# Fitting a nanobody to NusB

A surface that mixes greasy and charged side chains poses a chemical problem: a binder must cover the first without stripping the second of water and leaving them unpartnered. The transcription antitermination protein NusB, from Gammaproteobacteria, offered such a site on several helices and adjoining loops. Nothing was measured at the bench; the structures were computed, as was the score behind each outcome.

Target: MPAKQSFSPKARRAARQRVLQALYQWQLTGQAIEIIESQFLVEMNEIGSPFSDEEQDINQADIPYFKRLLNGISQQTIQLEQMFIRFLDRDITVLDPIELAILRIGSYELIYCPDVPFKVAINEAVELAKKFGAEQSHKYVNGILDKLAQHKQPKSLDRSPKSLDRSPKSFARSKKSVLTMKANK

Starting nanobody: EVQLVESGGGLVQPGGSLRLSCAASGVTDSDQDVGWFRQAPGKGREFVATHMDFFGLARTNYADSVKGRFTISRDNAGNSVYLQMNSLRAEDTAVYYCLFYGRSSSSGTPRKKYWGQGTQVTVSS

This is the structural model for those sequences.
């Protein structure tokens, strides 16, 4: 079917939720990702299936985005872990599997989805952690992904030191305010 | 604290049946996913069956090699999980481990995988 349906934040949020469920199943069972993907695609395309109010979002999920995330994450697992493991406060093997899956989604979006603003990627991961994680999961996820986002951007502004010689404590607030440095530097 | 005790293994002829049981203690009564894995000599531990109630969507999954022959089930109290194994074959010979994925009865702990000690199933004529 042609992709005439306009992307919506709700449809992408539903896709992220389905990716979380699929990753959780993958982490728990070790089944081939292709089998898991097929199971979820059948459910998301099922017509006339009775759903609770929560399951209405499943039927509205952005299926191409679901496939993009699930396949991308499963193919990049080692690289994703290498990127966020340095920010963990504990061994990755003792992470809650829901937190691990959320970190995989968030880090994949931060690193491999340039069409997703980094604030959106972090916010959506935090919302998944609030909904499905333990009581403190959202703080943990937020801290890790925020550090990852800062690491991903190291070359943007630090090469322009002149903007910092004006009274930085009283006036130099946002590093982004020095974006005029790109045009001027 | 969390204890999982498997039972019901043994020696059985090809085509026979066994019912494995796994009794759990020290876990919460709800929000637990359960499963069975097995390990044959010289191989890694492989997935057999799971029952997951994640996000309110119940899913029962089986490895292709056991579909139609094995059935995972759980008692109403949620503290025991079973694996009914029918039409057993020699390749089903393995140590079977139950899995509980959930929280201990200590509040505030994150979800963890808990494994039993294993029970031997041997299918031999």

Numbering runs sequentially along each chain, without an antibody scheme. Substitutions are always in the binder, and the starting nanobody served as the first lead.

## 1. D33A

In CDR1, D33 hydrogen-bonded to target Y24 and lay against it. The calculation was indifferent to alanine, and the lead stood. A33 only grazed target Y24 and L28, but binder R103 and R111 gained salt bridges to target D96, possibly compensating.

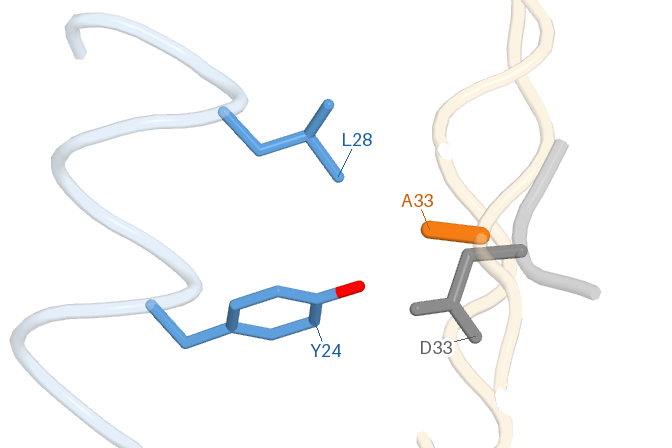
D33A beside target Y24 and L28, with the old side chain gray, the new one orange and target residues blue. Dashes in these pictures mark polar contacts in a single prediction; the description keeps to bonds found in a majority of the models.

## 2. R103D

R103, in CDR3, just brushed target A134. Reversing its charge left the score essentially level, so arginine stayed. D103 found no lasting partner, suggesting a peripheral position.

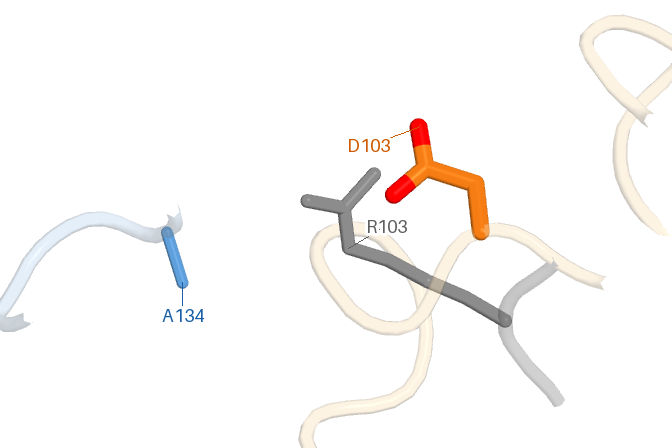
R103D near target A134.

## 3. L57F

CDR2 residue L57 rested on target E55. Phenylalanine performed about equally in silico and was not adopted. Its ring met target F51 instead, apparently an even trade.

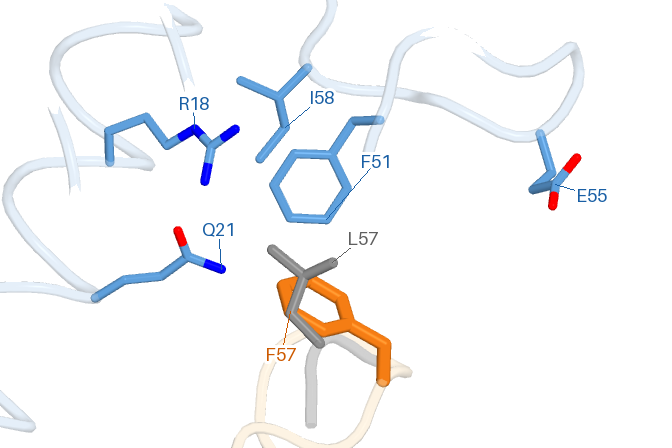
L57F with target R18, Q21, F51, E55 and I58.

## 4. D33Y + F55Y + Y101P + R111Q

D33 bonded to target Y24, and CDR2's F55 touched target Q17, L20, Q21 and F132. In CDR3, Y101 covered target Y24, L28 and P97, while R111 made a backbone hydrogen bond with target D96.

The set was disfavored by the calculation and dropped. The binder shifted: Y33 lay on target Y24 and L28, Q111 moved to target V94 and P97, Y55 retained only target F132, and P101 lost contact. Reduced nonpolar coverage may explain the result, though no substitution was isolated.

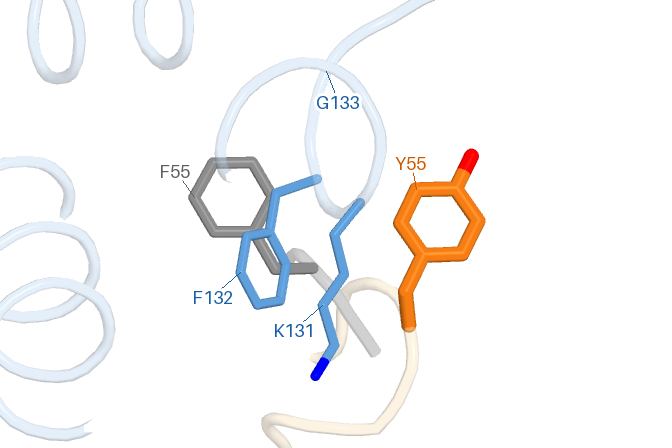
F55Y near target K131, F132 and G133, with the old binder overlaid on the new pose.

## 5. M52L + Y101V

CDR2's M52 sat against target Y24, Q25 and L28, and Y101 against target Y24, L28 and P97. This pair was superior by the score and became the current lead. L52 kept target Y24 and Q25, V101 kept target L28, and framework N61 added a hydrogen bond to target Q25. Compact aliphatic side chains may together have let the binder seat better.

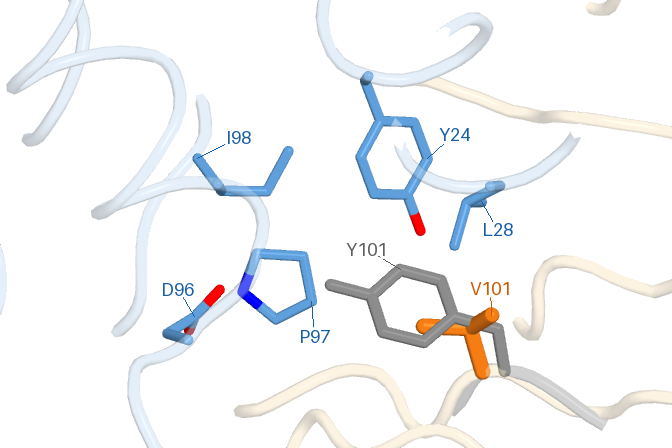
Y101V with target Y24, L28, D96, P97 and I98.

## 6. P110R

In the current lead, CDR3's P110 had no stable target contact. Arginine was predicted to boost binding and was carried forward. In a shifted pose, R110 formed a salt bridge with target E99 and touched target D96 and A134, despite the like charge of target R90 nearby. Binder F55 also gained a backbone hydrogen bond to target Q21. Longer reach, or release from proline's rigid backbone, could account for the gain.

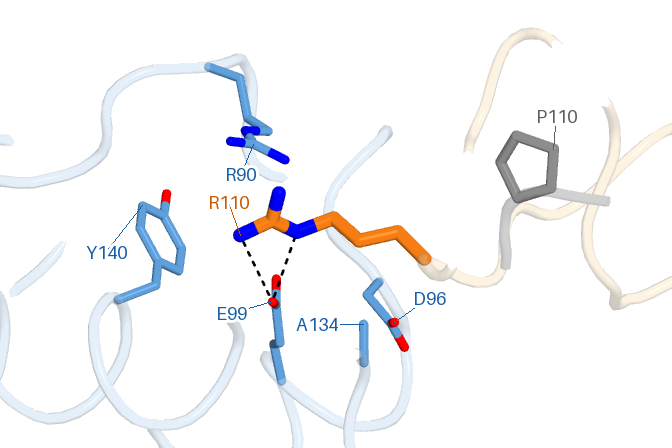
P110R with target R90, D96, E99 and A134, the old binder overlaid on the new pose.

## 7. R111Y

R111 held target D96 through a backbone hydrogen bond. Tyrosine underperformed in silico and was discarded. Y111 kept that bond and added packing against target D96, P97 and I98, but the binder moved, costing F55 its bond to target Q21 and L57 its contact with target F40. The large ring seemed to be accommodated at CDR2's expense.

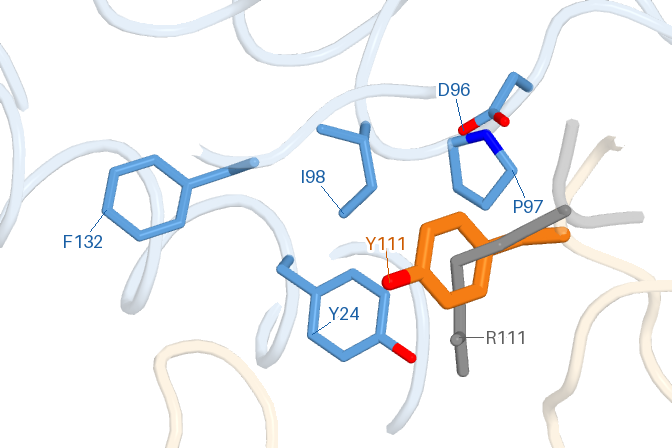
R111Y with target Y24, D96, P97, I98 and F132.

## 8. F54L + F55L + L57G + R111H

In CDR2, F54 touched target I98, F55 lay on target F132 with a backbone bond to target Q21, and L57 met target Q21 and F40. R111 had its backbone bond to target D96.

Predicted to stabilize the complex, this design became the current lead. L54 stayed on target I98, while L55 kept its backbone bond and nestled among target L20, Q21, Y24, I98 and F132. G57 made no contact, but neighboring G56 gained a backbone bond to target Q21. H111 added another hydrogen bond to target D96 and packed against it, I98 and G133. Smaller side chains plausibly fitted both loops more closely, but the credit belongs to the set.

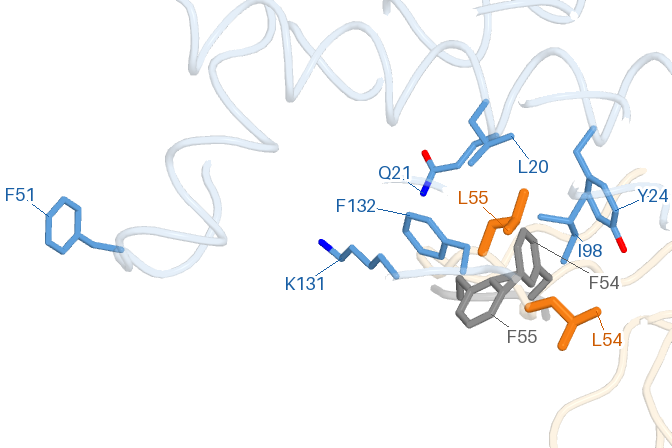
F55L and F54L with target L20, Q21, Y24, I98 and F132.

## 9. G56Q + S106V + G108Q + R110D

G56 bonded to target Q21, CDR3's S106 and G108 had no steady partners, and R110 lay against target R90 and D96. The calculation showed no real preference, and the lead was retained.

Q56 preserved the backbone bond and reached target F132; V106 and Q108 stayed free. D110 formed a salt bridge with target R90 but approached the acidic D96 and E99. On this mixed patch, either charge probably meets both attraction and repulsion.

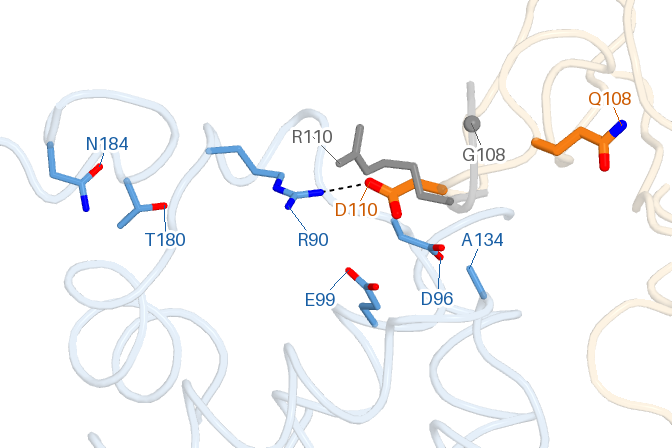
R110D and G108Q with target R90, D96, E99 and A134.

## 10. T50S + L54K + S105L + K113H

T50, in CDR2, touched target T29, and L54 target I98. In CDR3, S105 was free and K113 leaned on target L28. The combination was inferior by the score and was set aside. S50, K54 and H113 only skimmed those partners, and L105 found none. Loosened packing was the likely collective cost; even lysine can supply a nonpolar contact through its hydrocarbon stem.

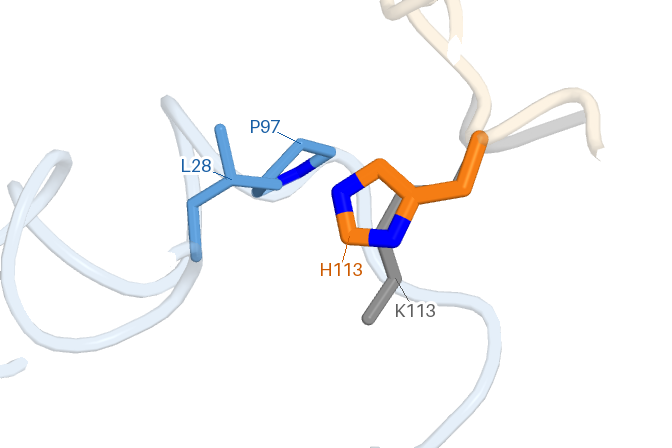
K113H beside target L28 and P97.

## 11. S107L

S107, in CDR3, had no persistent target contact. Leucine made no appreciable difference in silico and was not kept. It too stayed clear of the target, presumably burying nothing.

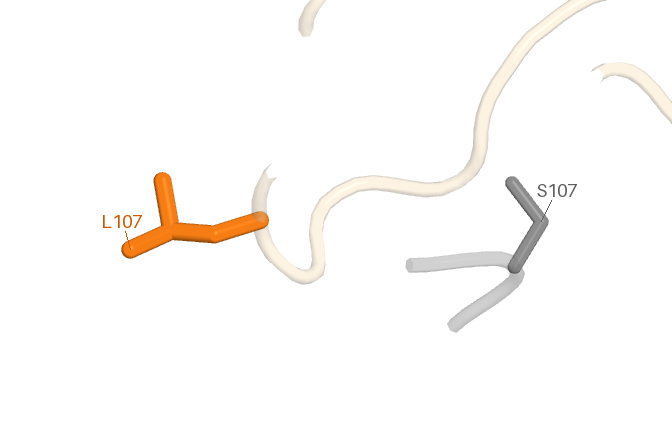
S107L, with the old binder overlaid on the new pose and no target residue close enough to draw.

## 12. T50D + L54D + G56T + S106A

T50 and L54 packed against target T29 and I98 respectively, G56 bonded to target Q21, and S106 was free. The calculation strongly disfavored this design, leaving the lead unchanged.

Both aspartates made only glancing contacts, and A106 none. T56 touched target Q17 and bonded to target Q21, but binder L55 and N61 lost hydrogen bonds to target Q21 and Q39 respectively. Carboxylates are costly to dehydrate, so placing them at packing positions may have contributed.

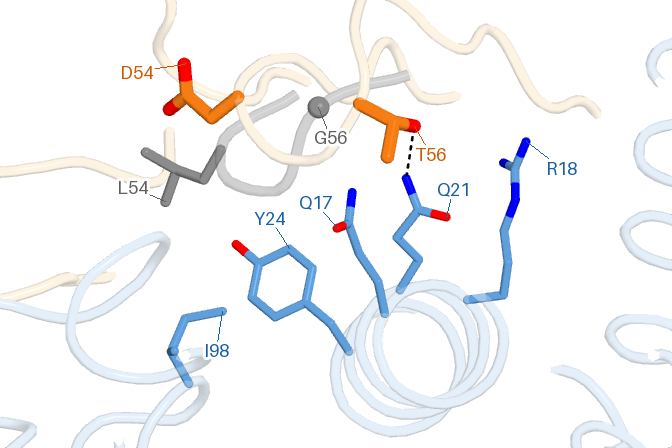
G56T and L54D with target Q17, R18, Q21, Y24 and I98.

## 13. L55F + R103P + S106A + K113D

L55 occupied the pocket formed by target L20, Q21, Y24, I98 and F132. R103 grazed target A134, S106 was free, and K113 touched target L28. These substitutions were predicted to diminish binding and were not retained.

F55 reached the same pocket residues, P103 and D113 made no steady contact, and A106 brushed target A134 and E135. The pose changed, breaking backbone bonds from binder positions 55 and 56 to target Q21 and from H111 to target D96. Those losses may have mattered more than the preserved packing.

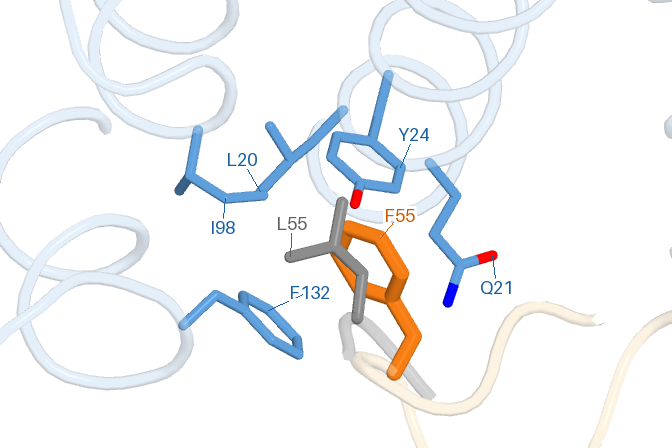
L55F among target L20, Q21, Y24, I98 and F132.

## 14. L55R

L55 filled that same pocket and bonded through its backbone to target Q21. Arginine was predicted to destabilize the complex severely, so leucine stayed. R55 left the pocket for target K131 and the backbone of G133. Binder L54 gained packing on target Q21, Y24 and F132, but the shifted pose lost the backbone bonds to target Q21 and D96. This lone substitution suggested that the largely nonpolar pocket could not accept a long, charged side chain.

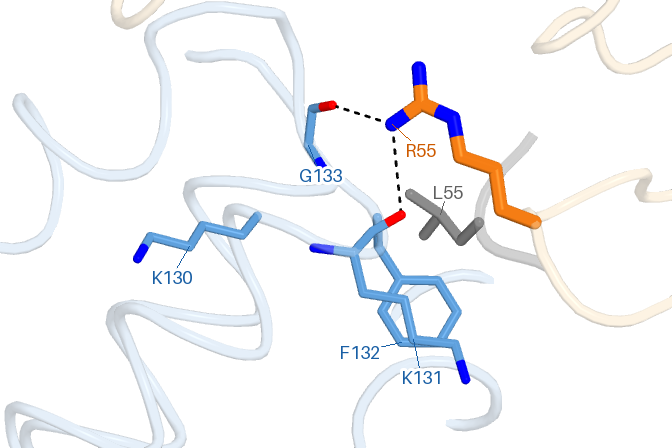
L55R near target K130, K131, F132 and G133, with the old binder overlaid on the new pose.

## 15. L52A + L54I + V101Y + S106K

L52 contacted target Y24 and Q25, L54 target I98, and V101 target L28; S106 was free. The design underperformed by a wide margin in silico and was dropped.

A52 and I54 barely reached the target, and K106 stayed clear. Y101 packed on target Y24, P97 and I98 and hydrogen-bonded to target D96, with which binder H111 lost all contact. The tyrosine may have displaced the histidine while CDR2 packing thinned.

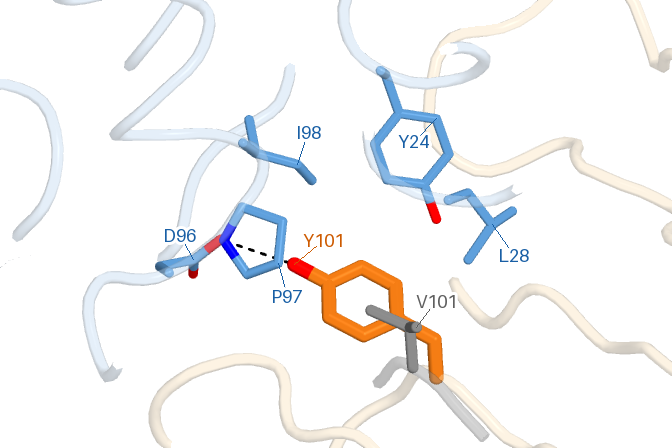
V101Y with target Y24, L28, D96, P97 and I98.

## 16. D53R + S105P + S106A + K112R

Neither D53 in CDR2 nor S105, S106 and K112 in CDR3 had a steady target partner. The score was about the same, and the lead stood. Only R112 even brushed the target, at V94, consistent with these positions lying outside the interface core.

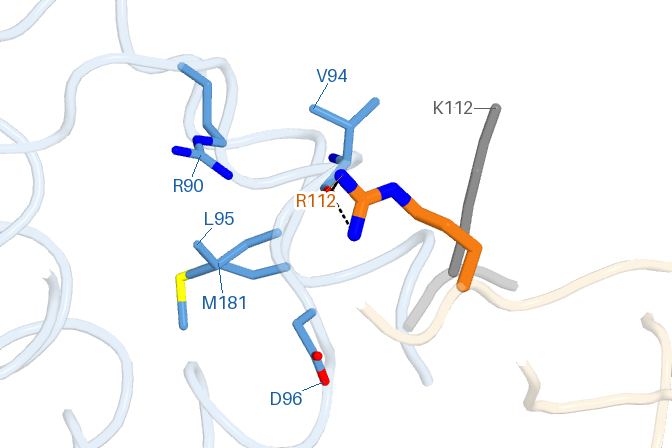
K112R near target R90, V94, L95 and D96.

## What the target wants

The best was design 8, carrying M52L + F54L + F55L + L57G + Y101V + P110R + R111H. It was far superior to the start by the score, with a confidently predicted interface.

Final nanobody: EVQLVESGGGLVQPGGSLRLSCAASGVTDSDQDVGWFRQAPGKGREFVATHLDLLGGARTNYADSVKGRFTISRDNAGNSVYLQMNSLRAEDTAVYYCLFVGRSSSSGTRHKKYWGQGTQVTVSS

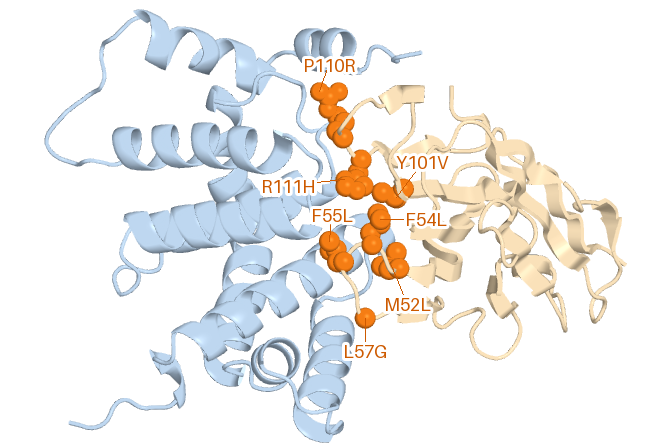
The final complex, with the target pale blue, the binder pale orange and side chains that differ from the start as orange spheres.

The predictions favor compact aliphatic side chains at the center: binder L55 in the pocket of target L20, Y24, I98 and F132, with L52, L54 and V101 covering target Y24, I98 and L28 respectively. Binder T50 and K113 extend this packing to target T29 and L28. Apart from L55R, the evidence at these positions came from combined substitutions.

Around that core, the models favor backbone hydrogen bonds from binder positions 55 and 56 to target Q21, and histidine at 111 bonding to target D96. Binder R59 pairs with target E43, and framework N61 bonds to target Q25 and Q39. Position 110 did better with arginine than proline, though a design with aspartate there held level. Binder positions 53, 105–108 and 112 appeared to contribute little directly.

The calculations argue against arginine at binder position 55 and tyrosine at 111. Less directly, they discourage charge at 50 or 54, alanine at 52, tyrosine or proline at 101, and replacing K113 with histidine or aspartate. Added local contacts did not pay in these models when the hydrogen bonds to target Q21 or D96 were lost.